Substitutions in a minibinder against a DUF2846 domain-containing protein

A loop phenylalanine of the target, surrounded by side chains from three binder helices, was the most distinctive residue of the site. The target was a DUF2846 domain-containing protein from Pseudomonadota, possibly a single domain of it, and the binder had 79 residues. All structures were models, and all effects on binding were computed from them, not measured.

Target sequence: MKNVITIIATSMLCSCGFMTPAKQYPGDSLGADDIAVIQSFVGTPFADDYHATIIGYTKIEPNGSGERKEFGLPGFTDYPSEIHVLPGEYEIQVYCFKGFSSHRPKKTLTLQAGQTYLLKCDVRNDQAFIGVNSQPK

Starting binder sequence: SIIKQLEKMLQHAKNPHVKFVLIMLIASLKKIRKKGGGKEYKEFIKQLKKNVKKFKKNNDELSDEMEQLVQIVEDLVNQ

Predicted complex (target, then binder):
């Protein structure tokens, strides 16, 4: 409780959301065998590849509904390139960018515990898709 | 200079897309300056103007950092 600072020097506290959470589930941190890892591909600035960051996701519940979680606010964002989620079905949205070109494709995936999923933008004919590679943790 | 302005912005940039555009712009402008400018600069500005115009058309809403970068680029291309 170091409040001198207050803390209310909240500018630091307000920024923490962009720097913090790979962890996207409540409670104590789980081990790698109990979660799924989602990563997005970020290449070098001059590469031909589009670069990907994660805009957000909806965890799809058995009844087909789910609450969307979006990283950042419209107009303000610092999208992560890695998040950790519980196993399950997710609609994931990615921000694909290269130079002054961008796209926001979505993809639904069923994610398994102990797996890492690398999402990569595939842009062809001005249309973007999310390619997925998975591998064990 | 515009390069110094962009370098200052890059120093504090948080948005990955903004960072990558700044890196590309700075490198391109330095290369053109080293070659003496002229026709290469005019062609770069022409292409940049087209690219930023299309980007704005295709994006209804931009982050504050990207809006700031876009404004700097628009000022540059409309001189």
């Amino acid at each position: 409780m170091k409040n001198v600072i207050t803390i209310i020097a909240t500018s630091m506290l307000c920024s923490c959301g962009f720097m913090t959470p790979a962890k996207q589930y409540p409670g104590d941190s789980l081990g790698a065998d109990d979660i799924a890892v989602i990563q997005s591909f970020v290449g070098t600035p001059f590469a031909d590849d589009y670069h990907a960051t994660i805009i957000g996701y909806t965890k799809i519940e058995p009844n087909g509904s789910g609450e969307r979680k979006e990283f950042g606010l419209p107009g303000f964002t610092d999208y992560p390139s890695e998040i950790h989620v519980l196993p399950g079905e997710y609609e994931i949205q990615v921000y694909c960018f290269k130079g002054f070109s961008s796209h926001r494709p979505k993809k639904t995936l069923t994610l398994q515990a102990g797996q890492t999923y690398l999402l990569k933008c595939d842009v062809r004919n001005d249309q973007a898709f999310i390619g997925v590679n998975s591998q064990p943790k | 200079s515009i390069i110094k302005q962009l370098e200052k912005m890059l120093q504090h940039a948080k948005n990955p897309h903004v960072k990558f555009v700044l890196i590309m712009l700075i490198a391109s402008l330095k290369k053109i300056r080293k070659k003496g400018g002229g026709k290469e600069y005019k062609e770069f500005i022409k292409q940049l103007k087209k690219n930023v115009k299309k980007f704005k058309k295709n994006n209804d809403e931009l982050s504050d950092e990207m809006e700031q970068l876009v404004q700097i680029v628009e000022d540059l291309v409309n001189q």

That phenylalanine, F100, initially touched binder V21 in helix 2, L48, V52 and F55 in helix 3, and V73 in helix 4. Helix 2 also lay against target loop residues G43 to F46 and strand residues H51, Y95 and F97. Each variant was compared with its parent, the best design up to that point.

M24E, in helix 2, was predicted to stabilize the complex. Methionine had touched only target F46, whereas glutamate packed against P45 and F46 and hydrogen-bonded to the F46 backbone. Its carbon stem probably preserved the nonpolar contact while its carboxylate supplied a partner for the loop backbone. This variant became the parent.

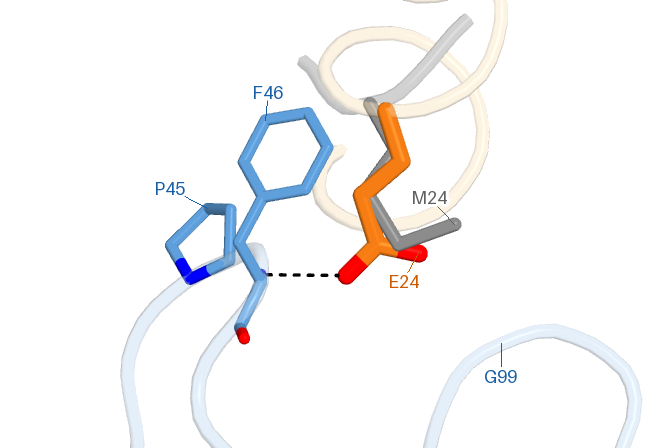
M24E beside target P45, F46 and G99, with the old side chain gray, the new one orange and target residues blue. Only one of the repeated predictions is pictured each time, with dashes for its possible hydrogen bonds; the discussion ignores those that don't recur across predictions.

K19D, also in helix 2, weakened predicted binding. Neither residue contacted the target consistently, but the binder shifted and its F20 left target G43 and H51 for K98 and G99. The effect was presumably indirect, perhaps because aspartate supports a helix poorly.

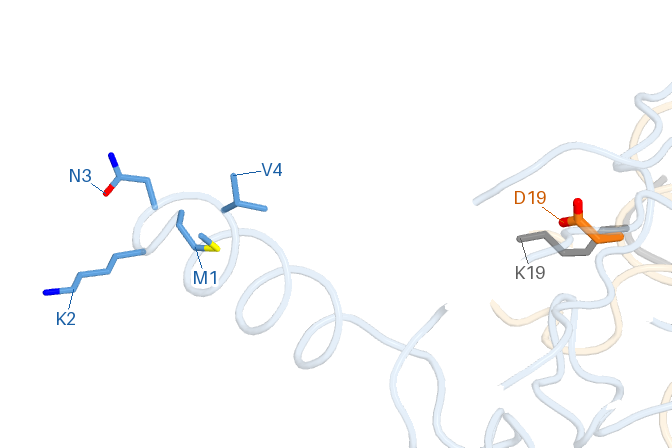
K19D with target M1, K2, N3 and V4.

The pair A13R and K54P was strongly disfavored by the calculation. Loop position 13 made no steady contact with either side chain. In helix 3, proline removed the salt bridge from K54 to target D126, and the binder moved. Proline also tends to break helices, although the two substitutions were not separated.

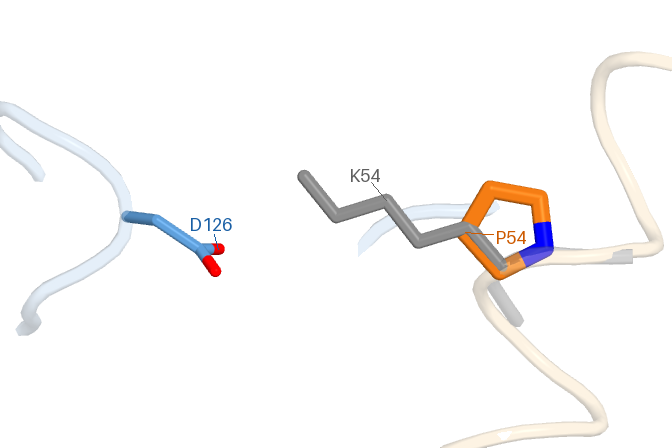
K54P with target D126.

With E24F, predicted binding was much weaker. The ring only grazed target F46, the packing on P45 and the backbone hydrogen bond disappeared, and the binder was displaced. Since both methionine and glutamate fared better, this position appeared to suit a flexible, unbranched side chain.

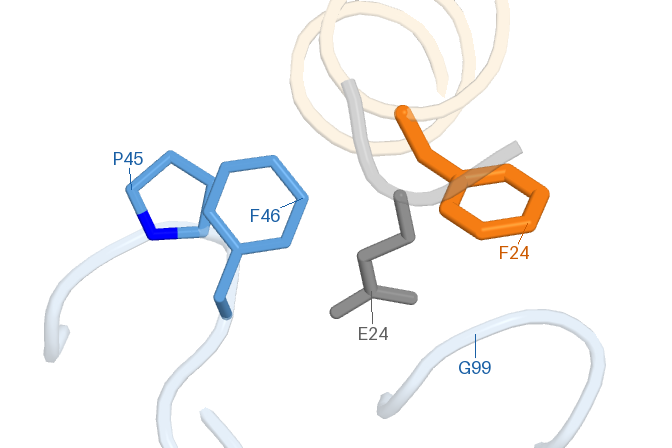
E24F beside target P45, F46 and G99.

Together, F55L and S63N were predicted to destabilize the complex. Leucine in helix 3 still packed against target F100, while the loop asparagine lost serine's faint contacts with G75, F76 and T77. The binder's K54 salt bridge and its V73 contact with F100 were also lost.

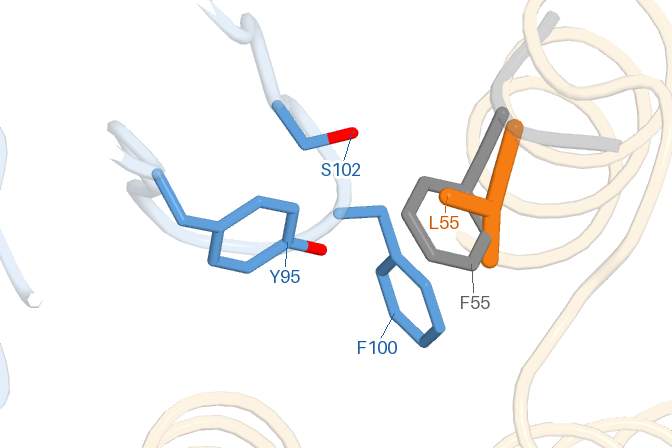
F55L with target Y95, F100 and S102.

F55L alone was strongly disfavored. Leucine again reached target F100, but the binder shifted, breaking its K54 salt bridge and the hydrogen bond from its N59 to target S102. A smaller aliphatic side chain may have positioned helix 3 less well than the ring. The contacts did not explain why the penalty was milder alongside S63N.

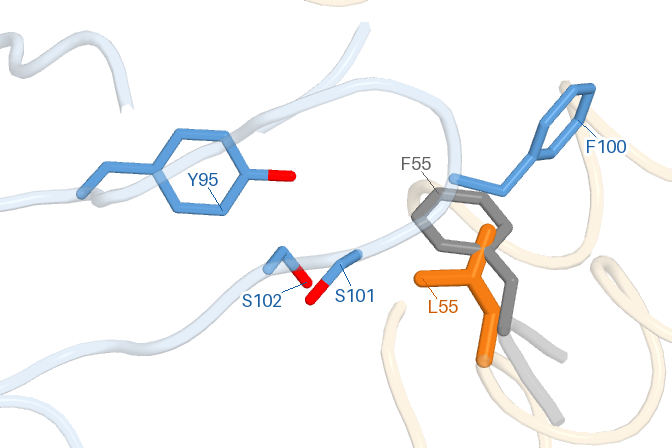
F55L with target Y95, F100, S101 and S102.

A27S left predicted binding essentially unchanged. Serine packed against target F46 as alanine had, suggesting that this helix 2 position accepted a small side chain with or without a hydroxyl. The parent was retained.

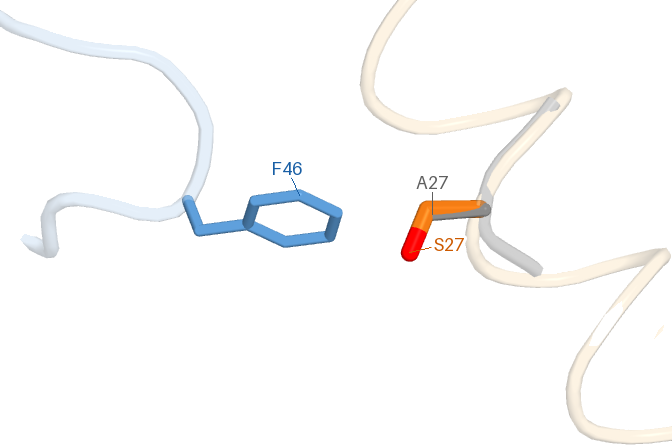
A27S beside target F46.

The calculation disfavored A13E. Neither loop residue had a steady target partner, yet hydrogen bonds from binder N15 to target T77 and from the binder D64 backbone to target G75 disappeared. How the added charge might have caused this was unclear.

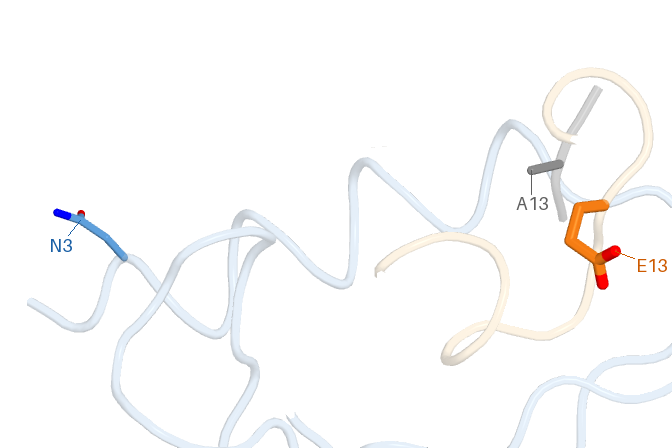
A13E with target N3.

Combining L48I and E65D made little difference to predicted binding. Isoleucine in helix 3 touched target F100 more lightly than leucine had, and aspartate in helix 4 gained a marginal contact with G75. Both changes may have been minor, or they may have offset each other.

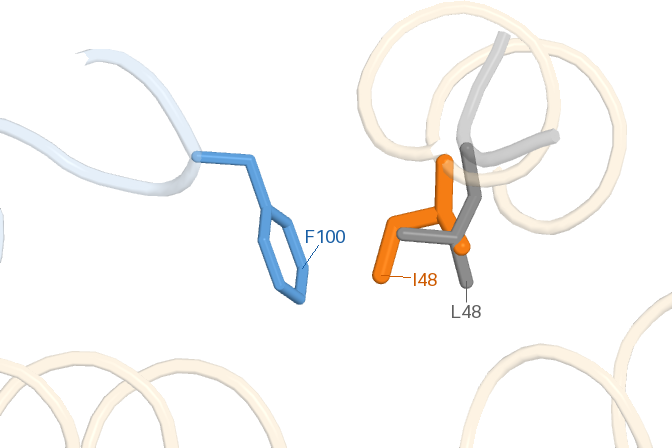
L48I beside target F100.

F20A was predicted to destabilize the complex greatly. The helix 2 phenylalanine had spanned target G43, T44, P45, H51 and F97, whereas alanine merely brushed H51 and F97. The binder moved, and a new salt bridge from its E24 to target K98 did not compensate. The ring probably anchored the helix by filling the space between loop and strands.

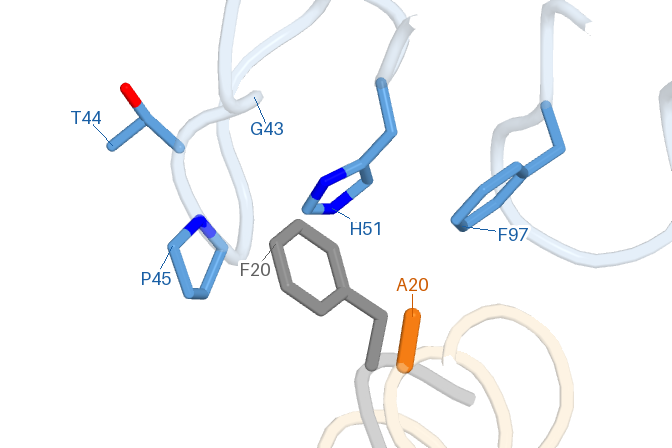
F20A among target G43, T44, P45, H51 and F97.

For F20I with M66W, predicted binding was weaker. Isoleucine kept target P45, H51 and F97 but did not reach G43 or T44. Tryptophan in helix 4 packed against F100, which methionine had scarcely touched, while binder V73 lost that contact. The result was consistent with a need for a broad ring at position 20, but M66W may have contributed.

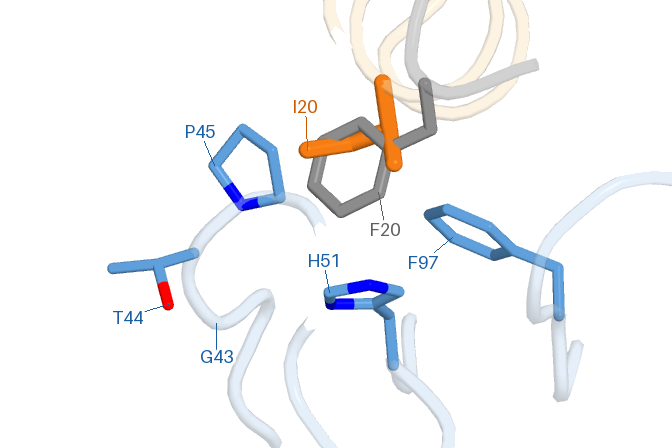
F20I among target G43, T44, P45, H51 and F97.

D64Q, in helix 4, was about neutral in the calculation. The hydrogen bond between the backbones of D64 and target G75 gave way to a slight contact, so that bond probably contributed little.

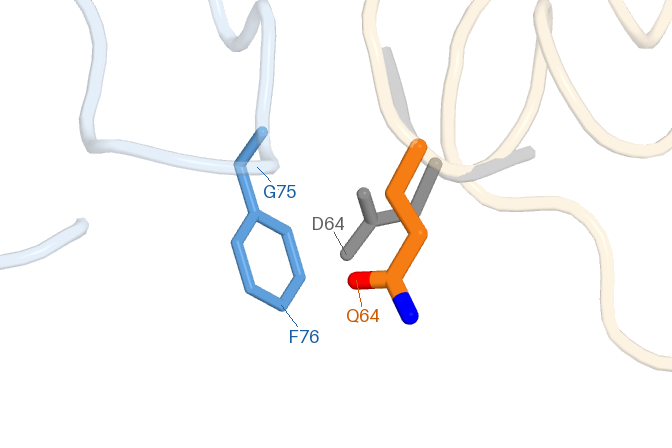
D64Q beside target G75 and F76.

L48K had no clear effect on predicted binding. Lysine still packed against target F100, presumably through its methylene groups. The binder shifted and lost the K54 salt bridge, but its N51, M66 and V70 came against F100, which may have compensated.

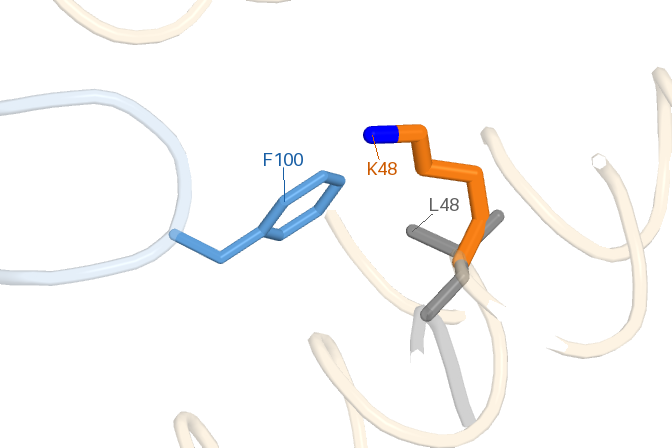
L48K beside target F100.

E65T was disfavored by the calculation. Glutamate had no steady partner, and threonine only skimmed target L13. In the altered pose, binder V21 lost target G99 and binder E24 lost P45. Beta-branching may have disturbed helix 4, but the local contacts offered no explanation.

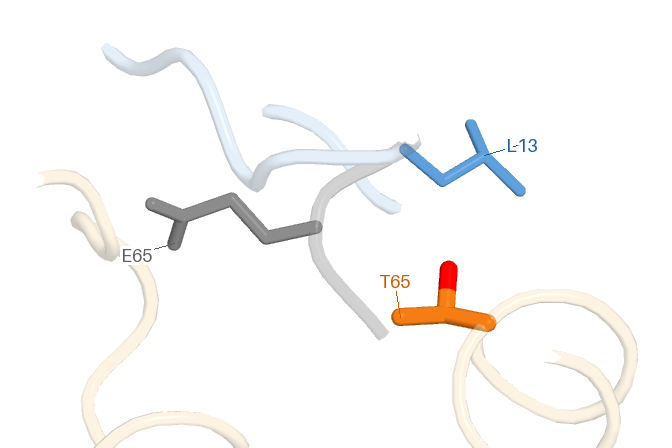
E65T near target L13, with the old binder superimposed on the new pose.

With P16L and E61D, predicted binding was stronger. Proline in helix 2 had hardly touched target F97, whereas leucine packed against both H51 and F97. Loop position 61 made no steady contact before or after, and binder F55 gained a contact with target S101. Added nonpolar packing by leucine was the likelier cause, although neither substitution was tested alone. Both were carried into the new parent.

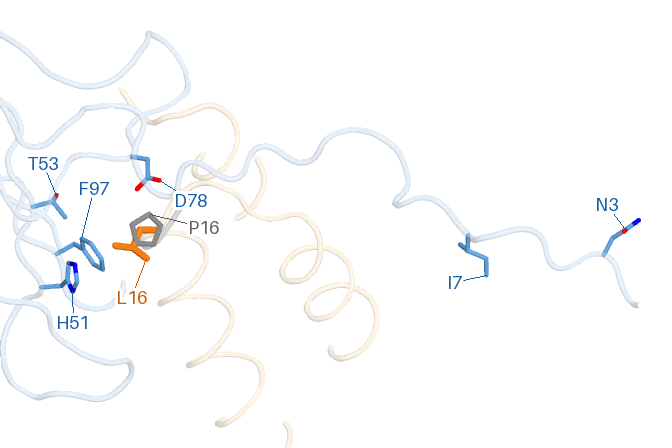
P16L with target N3, I7, H51, T53, D78 and F97.

K54N was predicted to destabilize the complex. The shorter, neutral asparagine lost the salt bridge to target D126, and binder F20, V21 and E24 gave up some packing. The charge pair probably helped hold the binder in place, though L48K had shown that its loss could be tolerated.

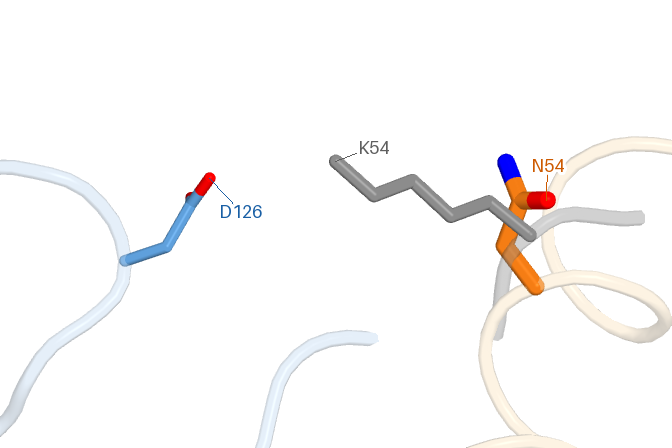
K54N with target D126.

F55W gave weaker predicted binding. Tryptophan retained the packing on target F100 and S101 and added a hydrogen bond to S102, so the contacts did not account for the result. The larger ring may have fitted less comfortably.

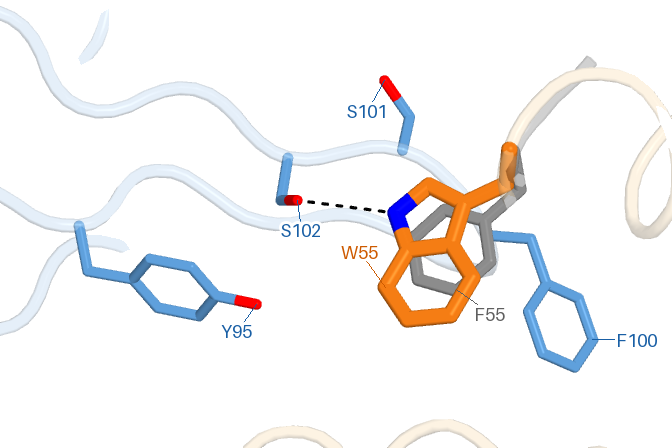
F55W with target Y95, F100, S101 and S102.

The combination of F55I and V73A was disfavored. Isoleucine kept target F100 but lost S101, alanine in helix 4 no longer reached F100, and binder V52 also lost its contact with that ring. Thinner packing around F100 was a plausible cause, but it could not be assigned to either substitution.

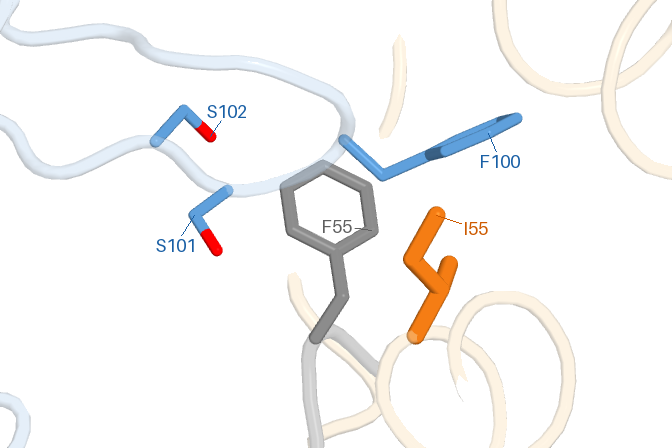
F55I with target F100, S101 and S102.

The best design carried M24E, P16L and E61D. Its modelled interface was confident, and its predicted binding was much stronger than that of the starting binder.

Final binder sequence: SIIKQLEKMLQHAKNLHVKFVLIELIASLKKIRKKGGGKEYKEFIKQLKKNVKKFKKNNDDLSDEMEQLVQIVEDLVNQ

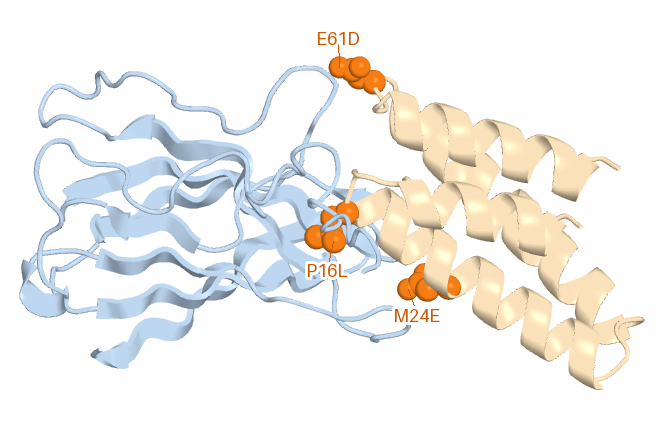
The final complex, with the target pale blue, the binder pale orange and side chains that differ from the start as orange spheres.

Overall, the predictions favored a binder that covered two nonpolar patches. At the first, they favored phenylalanine at position 20, bridging the target's G43 to P45 loop and H51 and F97, probably helped by leucine at 16. Glutamate at 24 added packing and a hydrogen bond to the F46 backbone, and either alanine or serine served at 27. At the second, target F100, phenylalanine at 55 was preferred over every replacement tried, while position 48 was tolerant. Binder V21, V52 and V73 completed this cluster, though none was varied alone. Among polar contacts, lysine at 54 was favored opposite target D126, and the untested H17 hydrogen-bonded to Y95 and the G99 backbone.

The predictions argued against shrinking F20, resizing F55, placing an aromatic ring at 24 or removing the charge at 54. They also disfavored A13E, K19D and E65T, so positions without steady target contacts could not be assumed to be free to vary.